User: Which surface of the Thermotogota glycerol-3-phosphate responsive antiterminator does this 75-residue minibinder cover?

Target: MLKGIIAALWNRKERPESVVPETVFFLNGGLFEIQERIDRFKAAGKKVFVDIDFVSGLSGDEDSVLYLKKSGVDGIITAKLRIFKQAVNAGMHQSLLRFFVLDSRAVEKGIQTIVSNGVRNIEILPGIVAAKVAPKIRVHAPETTIVAAGLIDSVEEIEMLKNHVDGVSTSSTALWTYRW

Starting binder: MKLTKEEKEEIREALLKKYLEGMPEFVELLKKHGVFNKPMLDIILDQYADYTDEELKERRDKLIKEGVDFPVEQQ

Backbone model:
Amino acid sequence: MLKGIIAALWNRKERPESVVPETVFFLNGGLFEIQERIDRFKAAGKKVFVDIDFVSGLSGDEDSVLYLKKSGVDGIITAKLRIFKQAVNAGMHQSLLRFFVLDSRAVEKGIQTIVSNGVRNIEILPGIVAAKVAPKIRVHAPETTIVAAGLIDSVEEIEMLKNHVDGVSTSSTALWTYRW
Amino acid sequence: MKLTKEEKEEIREALLKKYLEGMPEFVELLKKHGVFNKPMLDIILDQYADYTDEELKERRDKLIKEGVDFPVEQQ
């Protein structure tokens, strides 16, 4: 289950033993190192999610989904609804659909998408607005897991979000020890 | 009063620019990690793809009031 603090990994060389959270998001990477990186973190007992939109050498298509499924990830992160649905249909049920909070129309459309497609896990960007947006989502989709991501770098921000979201993804290593 | 394909694209690009200008720290984060690039920008831009002509016109009118120029079809 996606709950609590999640390590957002921009550093492609981060070692699993230095990552406190049990769940990691690979936010970048390349085709040549991704399998070894997944293997290393999985061997250390981590849950691994890959941002399929940003892996160099993958086009973010159906074949990319099948490749990542075979690689042993627990799920993917994508802004593309069709790719998200393919990941879930392939058995990666904890995969997250990413929403950029562009304006009030984006929130309304996002809620419709979540309800119409039975979306169980979402990532909201930027994370600092998730406290305002998450209550609106909860009214219509109370069982959807909500992860806030992007520019969350203080305990105060986590404390504000904690009552509204299920998890926070952060690259701030000081926050990785925060006890949810 | 339908918008042309070019007019729609110019409005969407202006909306993306405005959105990113409101979040300079986010843009710097993406640049720092090498993901401020066309694939990333296209992903965000696609979030505007299903906006109706009416929704785009309303946003264009707001942007014009804020000083944004839209040169398509008015040269």

Model: It covers a largely hydrophobic patch of target strands and loops, including W10, F54, F100, L102 and L151, beside the charged D103, R105 and K109. All structures and outcomes here are computed, not measured, with each mutation's effect deduced from how a model rates the interface.

User: What happens with E to L at position 25 and I to L at position 44?

Model: Binder E25 rests against target L151, and I44 against target F100. The variant ranks about level with the parent sequence, the best design so far, which stays. Both leucines keep those contacts, suggesting that either site accepts this hydrocarbon side chain.

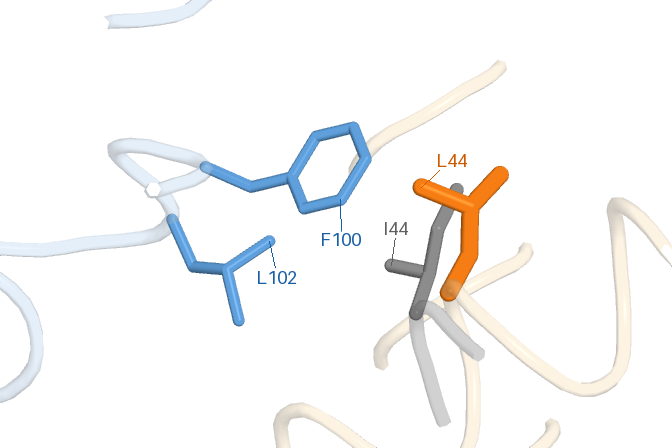
I to L at position 44 near F100 and L102, with old side chains gray, new ones orange and target residues blue. Only one of the repeated predictions is pictured each time, with dashes for its possible hydrogen bonds; a bond that most other predictions lack is treated as absent in the text.

User: And E to K at position 25 with E to R at position 55?

Model: E25 touches target L151, while E55 forms a salt bridge with target R105. This variant ranks worse. K25 keeps its contact, and R55 pairs with target D103 but sits close to R105, so repulsion between like charges may contribute.

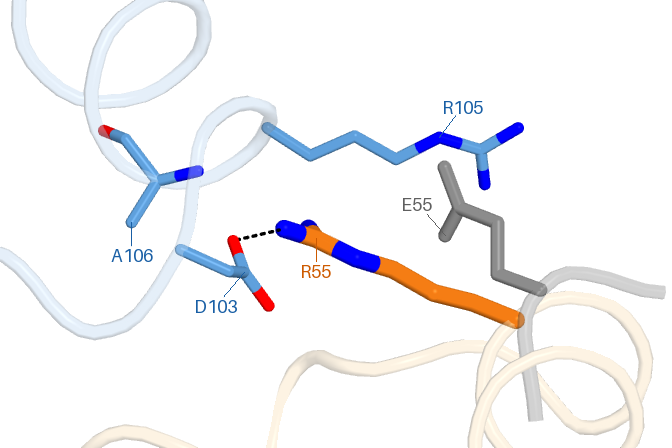
E to R at position 55, with target D103, R105 and A106.

User: What about H to M at position 33 and I to T at position 44?

Model: H33 lies against target W10, and I44 against target F100. The pair is expected to reduce affinity sharply. The model finds no reliable placement for the binder, so contacts cannot explain the drop.

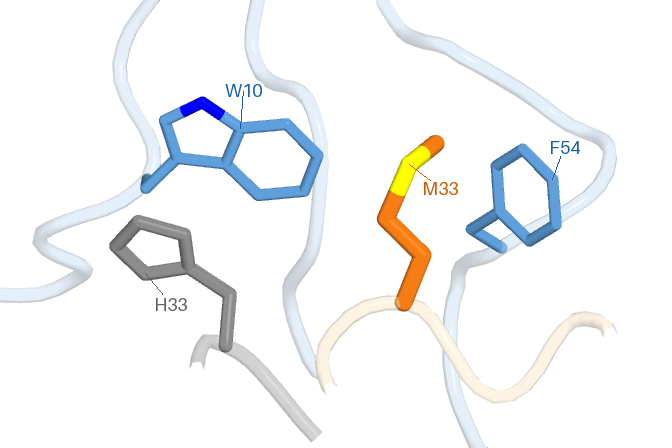
H to M at position 33, overlaid on the parent's pose, with target W10 and F54.

User: How about L to Y at position 30 with H to N at position 33?

Model: L30 only grazes target W10, which H33 packs against. The variant ranks better and becomes the parent sequence. Y30, N33 and binder L29 all contact W10. Fuller enclosure of its indole ring plausibly helps, though neither mutation can be credited alone.

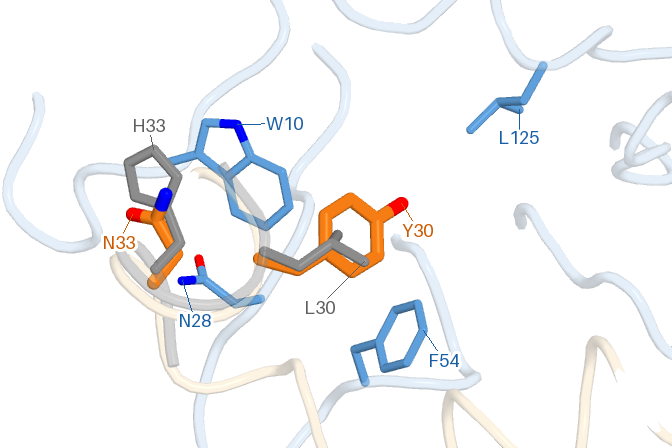
L to Y at position 30 and H to N at position 33, with target W10, N28, F54 and L125.

User: Suppose F goes to L at position 26 and N to T at position 33?

Model: F26 meets target L151, and N33 target W10. The result ranks far worse. Both contacts persist, and T33 adds a backbone hydrogen bond to target N28, but binder L29 and Y30 leave W10. That lost coverage may be responsible.

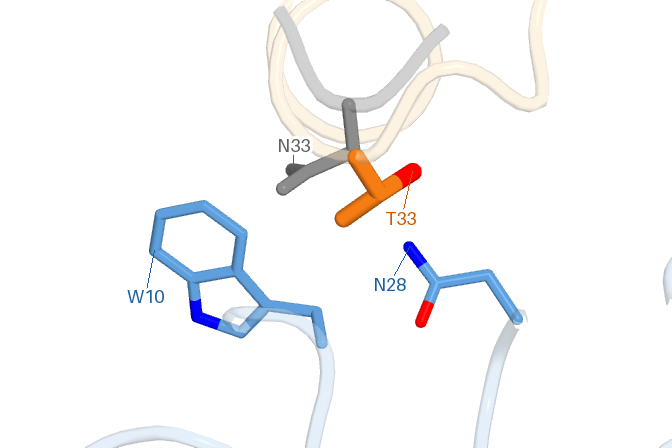
N to T at position 33, with target W10 and N28.

User: What do Y to W at position 19 and P to R at position 39 do?

Model: Y19 sits on target V101 and L102, while P39 has no lasting contact. Together they are expected to enhance affinity, and both enter the parent sequence. W19 additionally reaches target F100 and hydrogen-bonds to the V101 backbone. R39 bonds to the backbone of target I52, D53, V55 and L58. Arginine can donate to several carbonyls at once, which probably suits this loop, but either mutation could drive the gain.

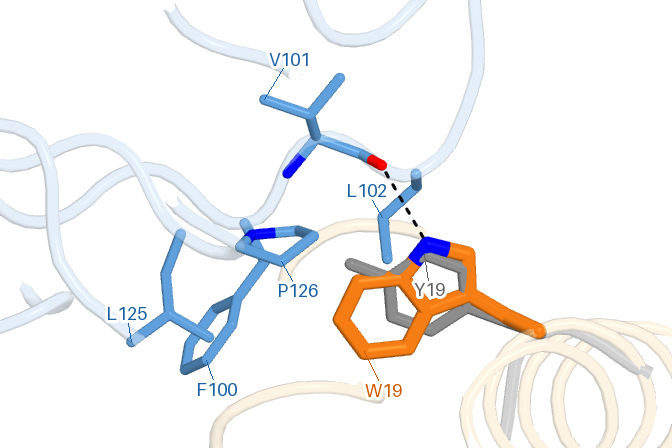
Y to W at position 19, with target F100, V101, L102, L125 and P126.

User: And I to S at position 43 with D to E at position 46?

Model: I43 leans on target D53 and K80, and D46 has no stable partner. This ranks worse. S43 merely brushes target A79 and F100, and E46 stays unengaged, so serine is probably too small to fill the space.

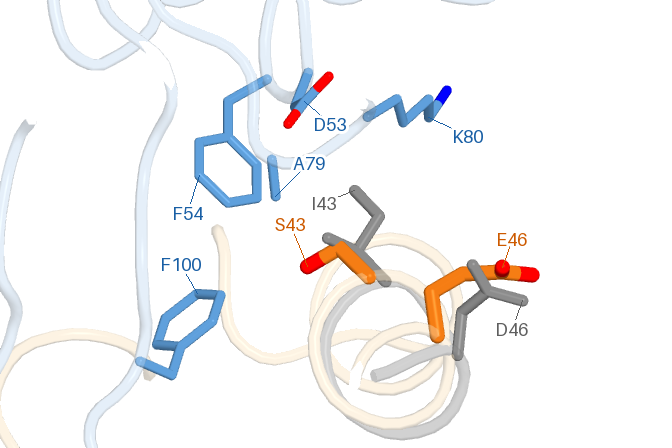
I to S at position 43 and D to E at position 46, with target D53, F54, A79, K80 and F100.

User: What of M to Q at position 23 and Y to F at position 51?

Model: M23 packs against target P126, while Y51 hydrogen-bonds to target D103 and touches R105. Affinity is expected to fall. Q23 hardly reaches P126, and F51 contacts target R105, A106 and K109 but lacks the hydroxyl for D103. Either loss could matter.

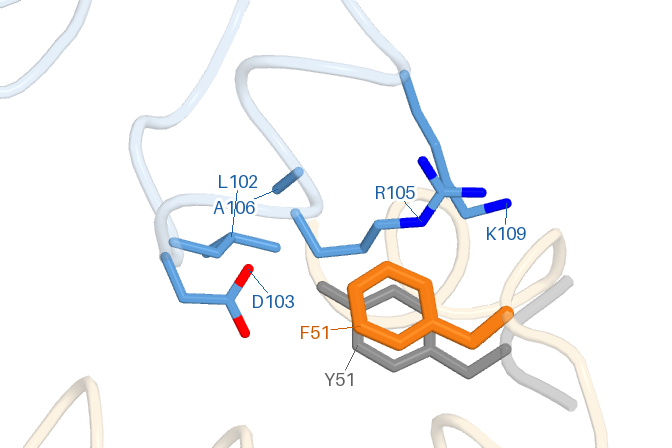
Y to F at position 51, with target L102, D103, R105, A106 and K109.

User: How does L to E at position 29 fare with D to E at position 46?

Model: L29 touches target W10, and D46 nothing consistently. The ranking is essentially unchanged, so the parent sequence stays. E29 keeps the packing and hydrogen-bonds to target W10 and S171, perhaps offsetting the cost of placing a charge there. E46 again finds no partner.

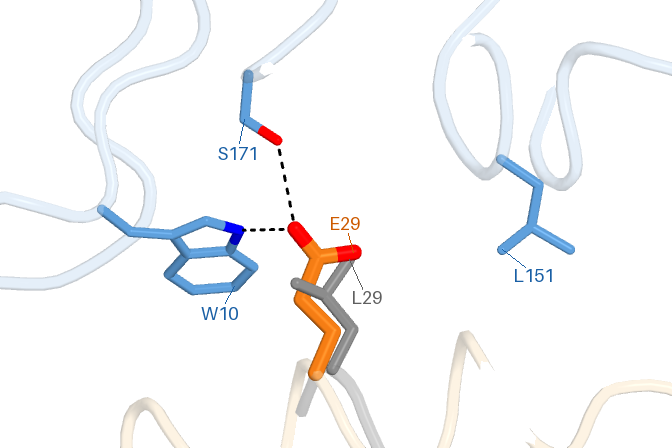
L to E at position 29, with target W10, L151 and S171.

User: What about F to Y at position 26 and R to Q at position 59?

Model: F26 lies on target L125 and L151, and R59 forms a salt bridge with target D103. The variant ranks worse. Y26 keeps its contacts and adds target G150, whereas Q59 only skims D103 and R105. The missing charge pair is a likely cause, though the added hydroxyl may also cost something.

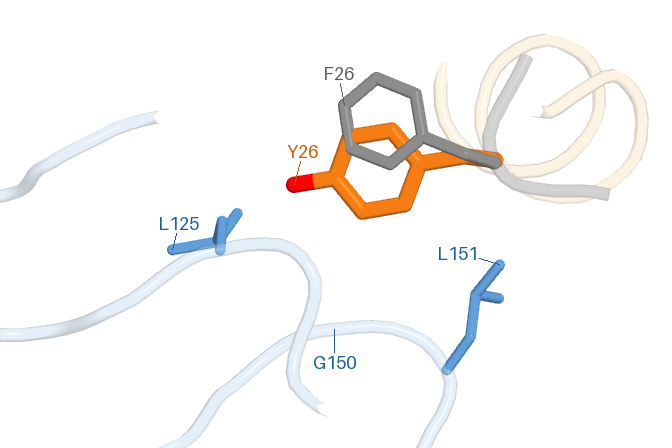
F to Y at position 26, with target L125, G150 and L151.

User: And R to K at position 39 with Q to N at position 47?

Model: R39 bonds to four backbone positions in the target loop, and Q47 touches target F100 and bonds to its backbone. Expected affinity holds steady, and neither mutation is kept. K39 still bonds to target D53 and L58, while N47 shifts to target L102. A long, positive donor may suffice at 39.

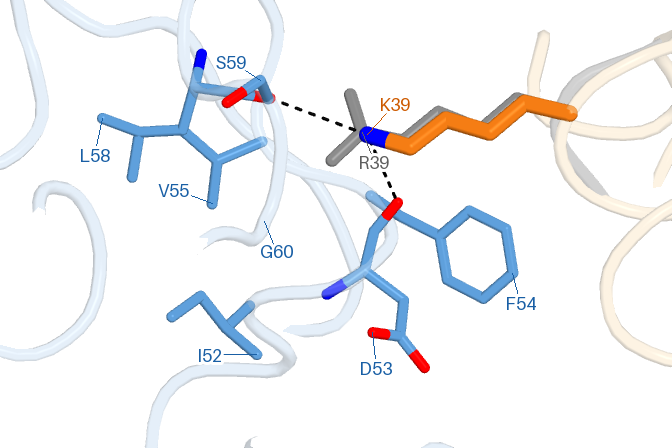
R to K at position 39, with the target loop from I52 to G60.

User: What if L to E at position 29 comes with K to E at position 62?

Model: L29 rests on target W10, and K62 makes no regular contact. This ranks alongside the parent sequence without replacing it. E29 again bonds to target W10 and S171, and E62 stays free. Binder D50 loses its bonds to target R105 but gains one to K109, so that pairing appears dispensable.

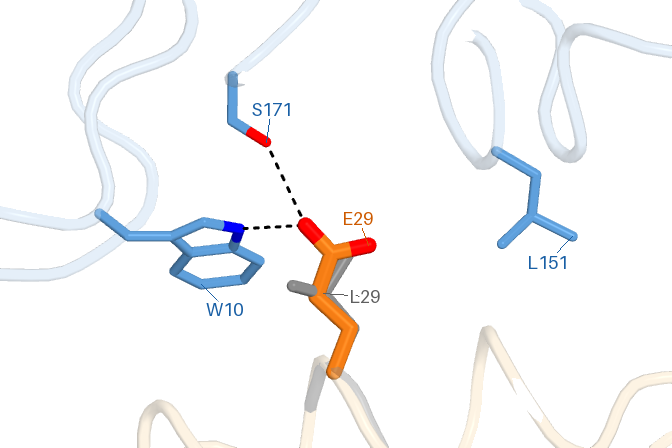
L to E at position 29, beside target W10, L151 and S171.

User: How about N to H at position 33 and R to L at position 39?

Model: N33 contacts target W10, and R39 grips the target loop backbone. These mutations are expected to reduce affinity. H33 still meets W10, but L39 scarcely touches target D53. Leucine's side chain cannot donate hydrogen bonds, a likely cause, although H33 may contribute.

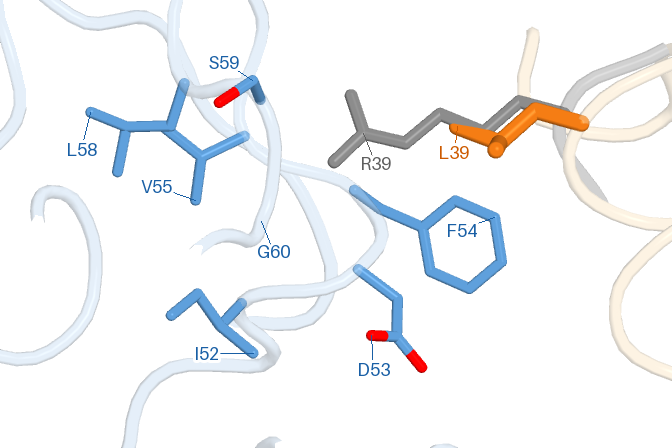
R to L at position 39, with the target loop from I52 to G60.

User: And F to L at position 26 with K to E at position 62?

Model: F26 covers target L125 and L151, while K62 has no fixed partner. The ranking barely moves, and the parent sequence stands. L26 retains only L151, and E62 remains unengaged. Leucine's tolerance here points toward T33 in the earlier steep drop, although that variant has a different parent.

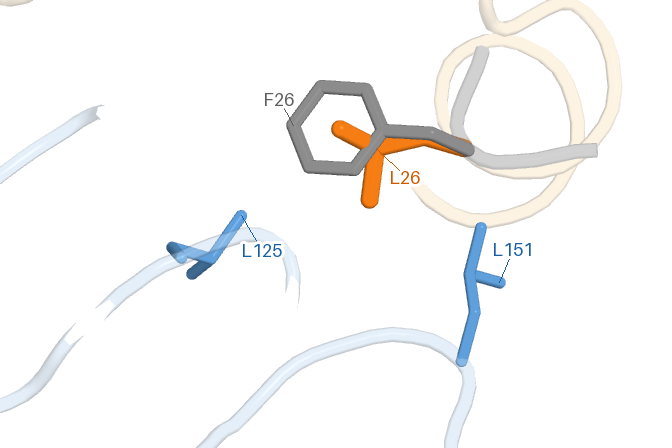
F to L at position 26, with target L125 and L151.

User: What follows from E to R at position 55 and R to K at position 59?

Model: E55 pairs with target R105, and R59 with target D103. The variant ranks worse. Both new residues form salt bridges with D103, but R55 again crowds R105, and binder Y51 loses contact with it. Both R55 variants decline, consistent with charge repulsion.

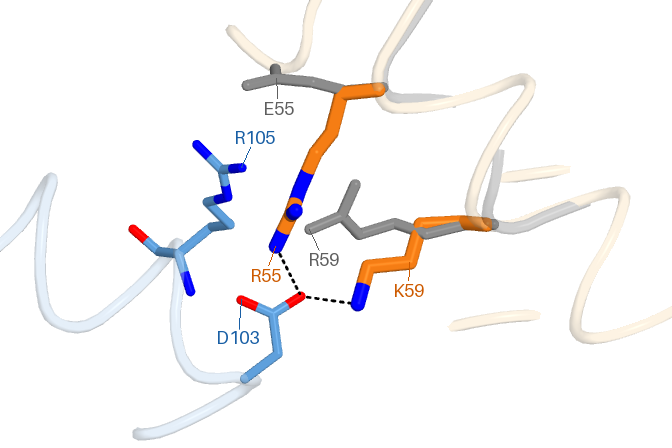
E to R at position 55 and R to K at position 59, with target D103 and R105.

User: What about N to F at position 33 and Y to L at position 48?

Model: N33 sits against target W10, and Y48 against target L102. The pair ranks worse. Both contacts survive, and F33 adds a backbone bond to target N28, so the contacts offer no clear explanation.

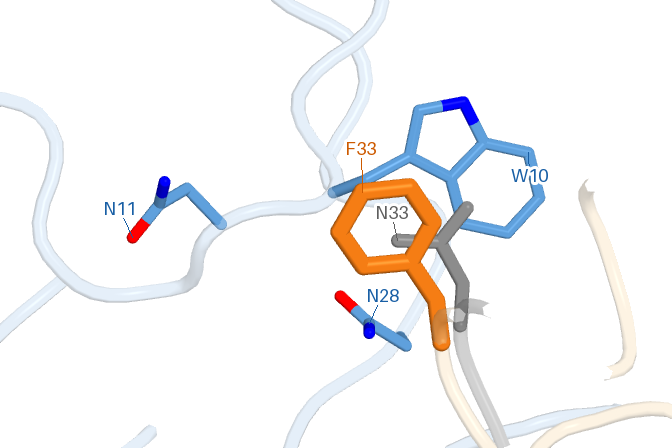
N to F at position 33, with target W10, N11 and N28.

User: And I to V at position 44 with Y to F at position 51?

Model: I44 touches target F100, while Y51 bonds to target D103 and rests on R105. This is expected to reduce affinity. V44 keeps its contact, and F51 touches target D103, A106 and K109 without the hydrogen bond. Both F51 variants decline, suggesting the hydroxyl matters, though the smaller valine may share the cost.

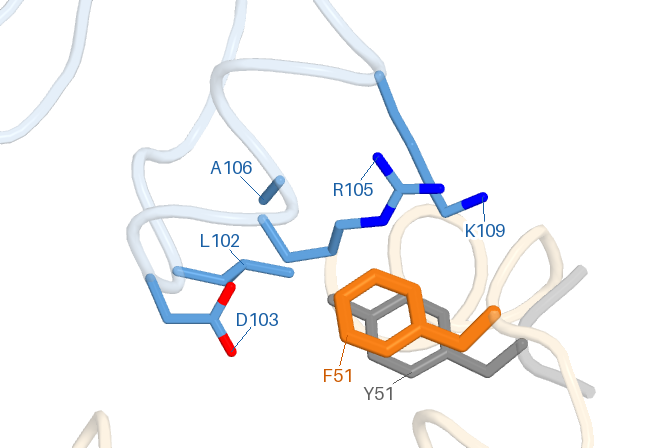
Y to F at position 51, beside target L102, D103, R105, A106 and K109.

User: Which design ranks best overall?

Model: The one carrying Y to W at position 19, L to Y at position 30, H to N at position 33 and P to R at position 39. It ranks far better than the start, with a confidently predicted interface.

Final binder: MKLTKEEKEEIREALLKKWLEGMPEFVELYKKNGVFNKRMLDIILDQYADYTDEELKERRDKLIKEGVDFPVEQQ

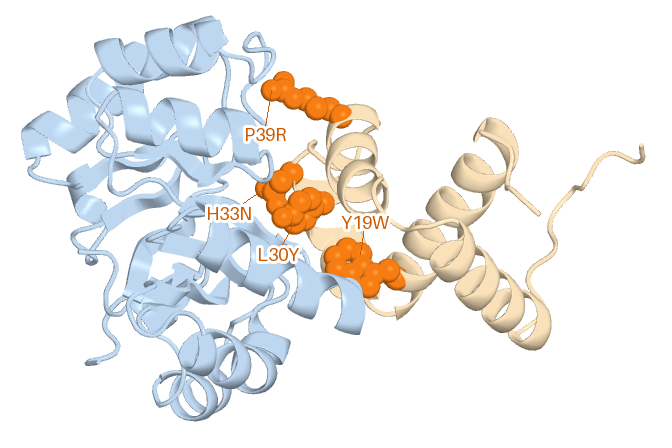
The whole complex, with the target pale blue, the binder pale orange and mutated side chains as orange spheres.

User: What does this target want from a binder?

Model: Mutations come in pairs, so single-position preferences are inferences. The predictions favor tryptophan at binder position 19 against target F100 to L102, Y30 and N33 around target W10, and arginine or lysine at 39 for the target loop backbone. They also favor sizeable hydrophobic side chains at 23, 26, 43 and 44. At the charged edge, they favor Y51 and a positive residue at 59 facing target D103, with E55 facing target R105.

Positions 29, 47 and 62 appear more forgiving. The predictions argue against replacing N33, especially with threonine, and against leucine at 39, serine at 43, phenylalanine at 51 and arginine at 55.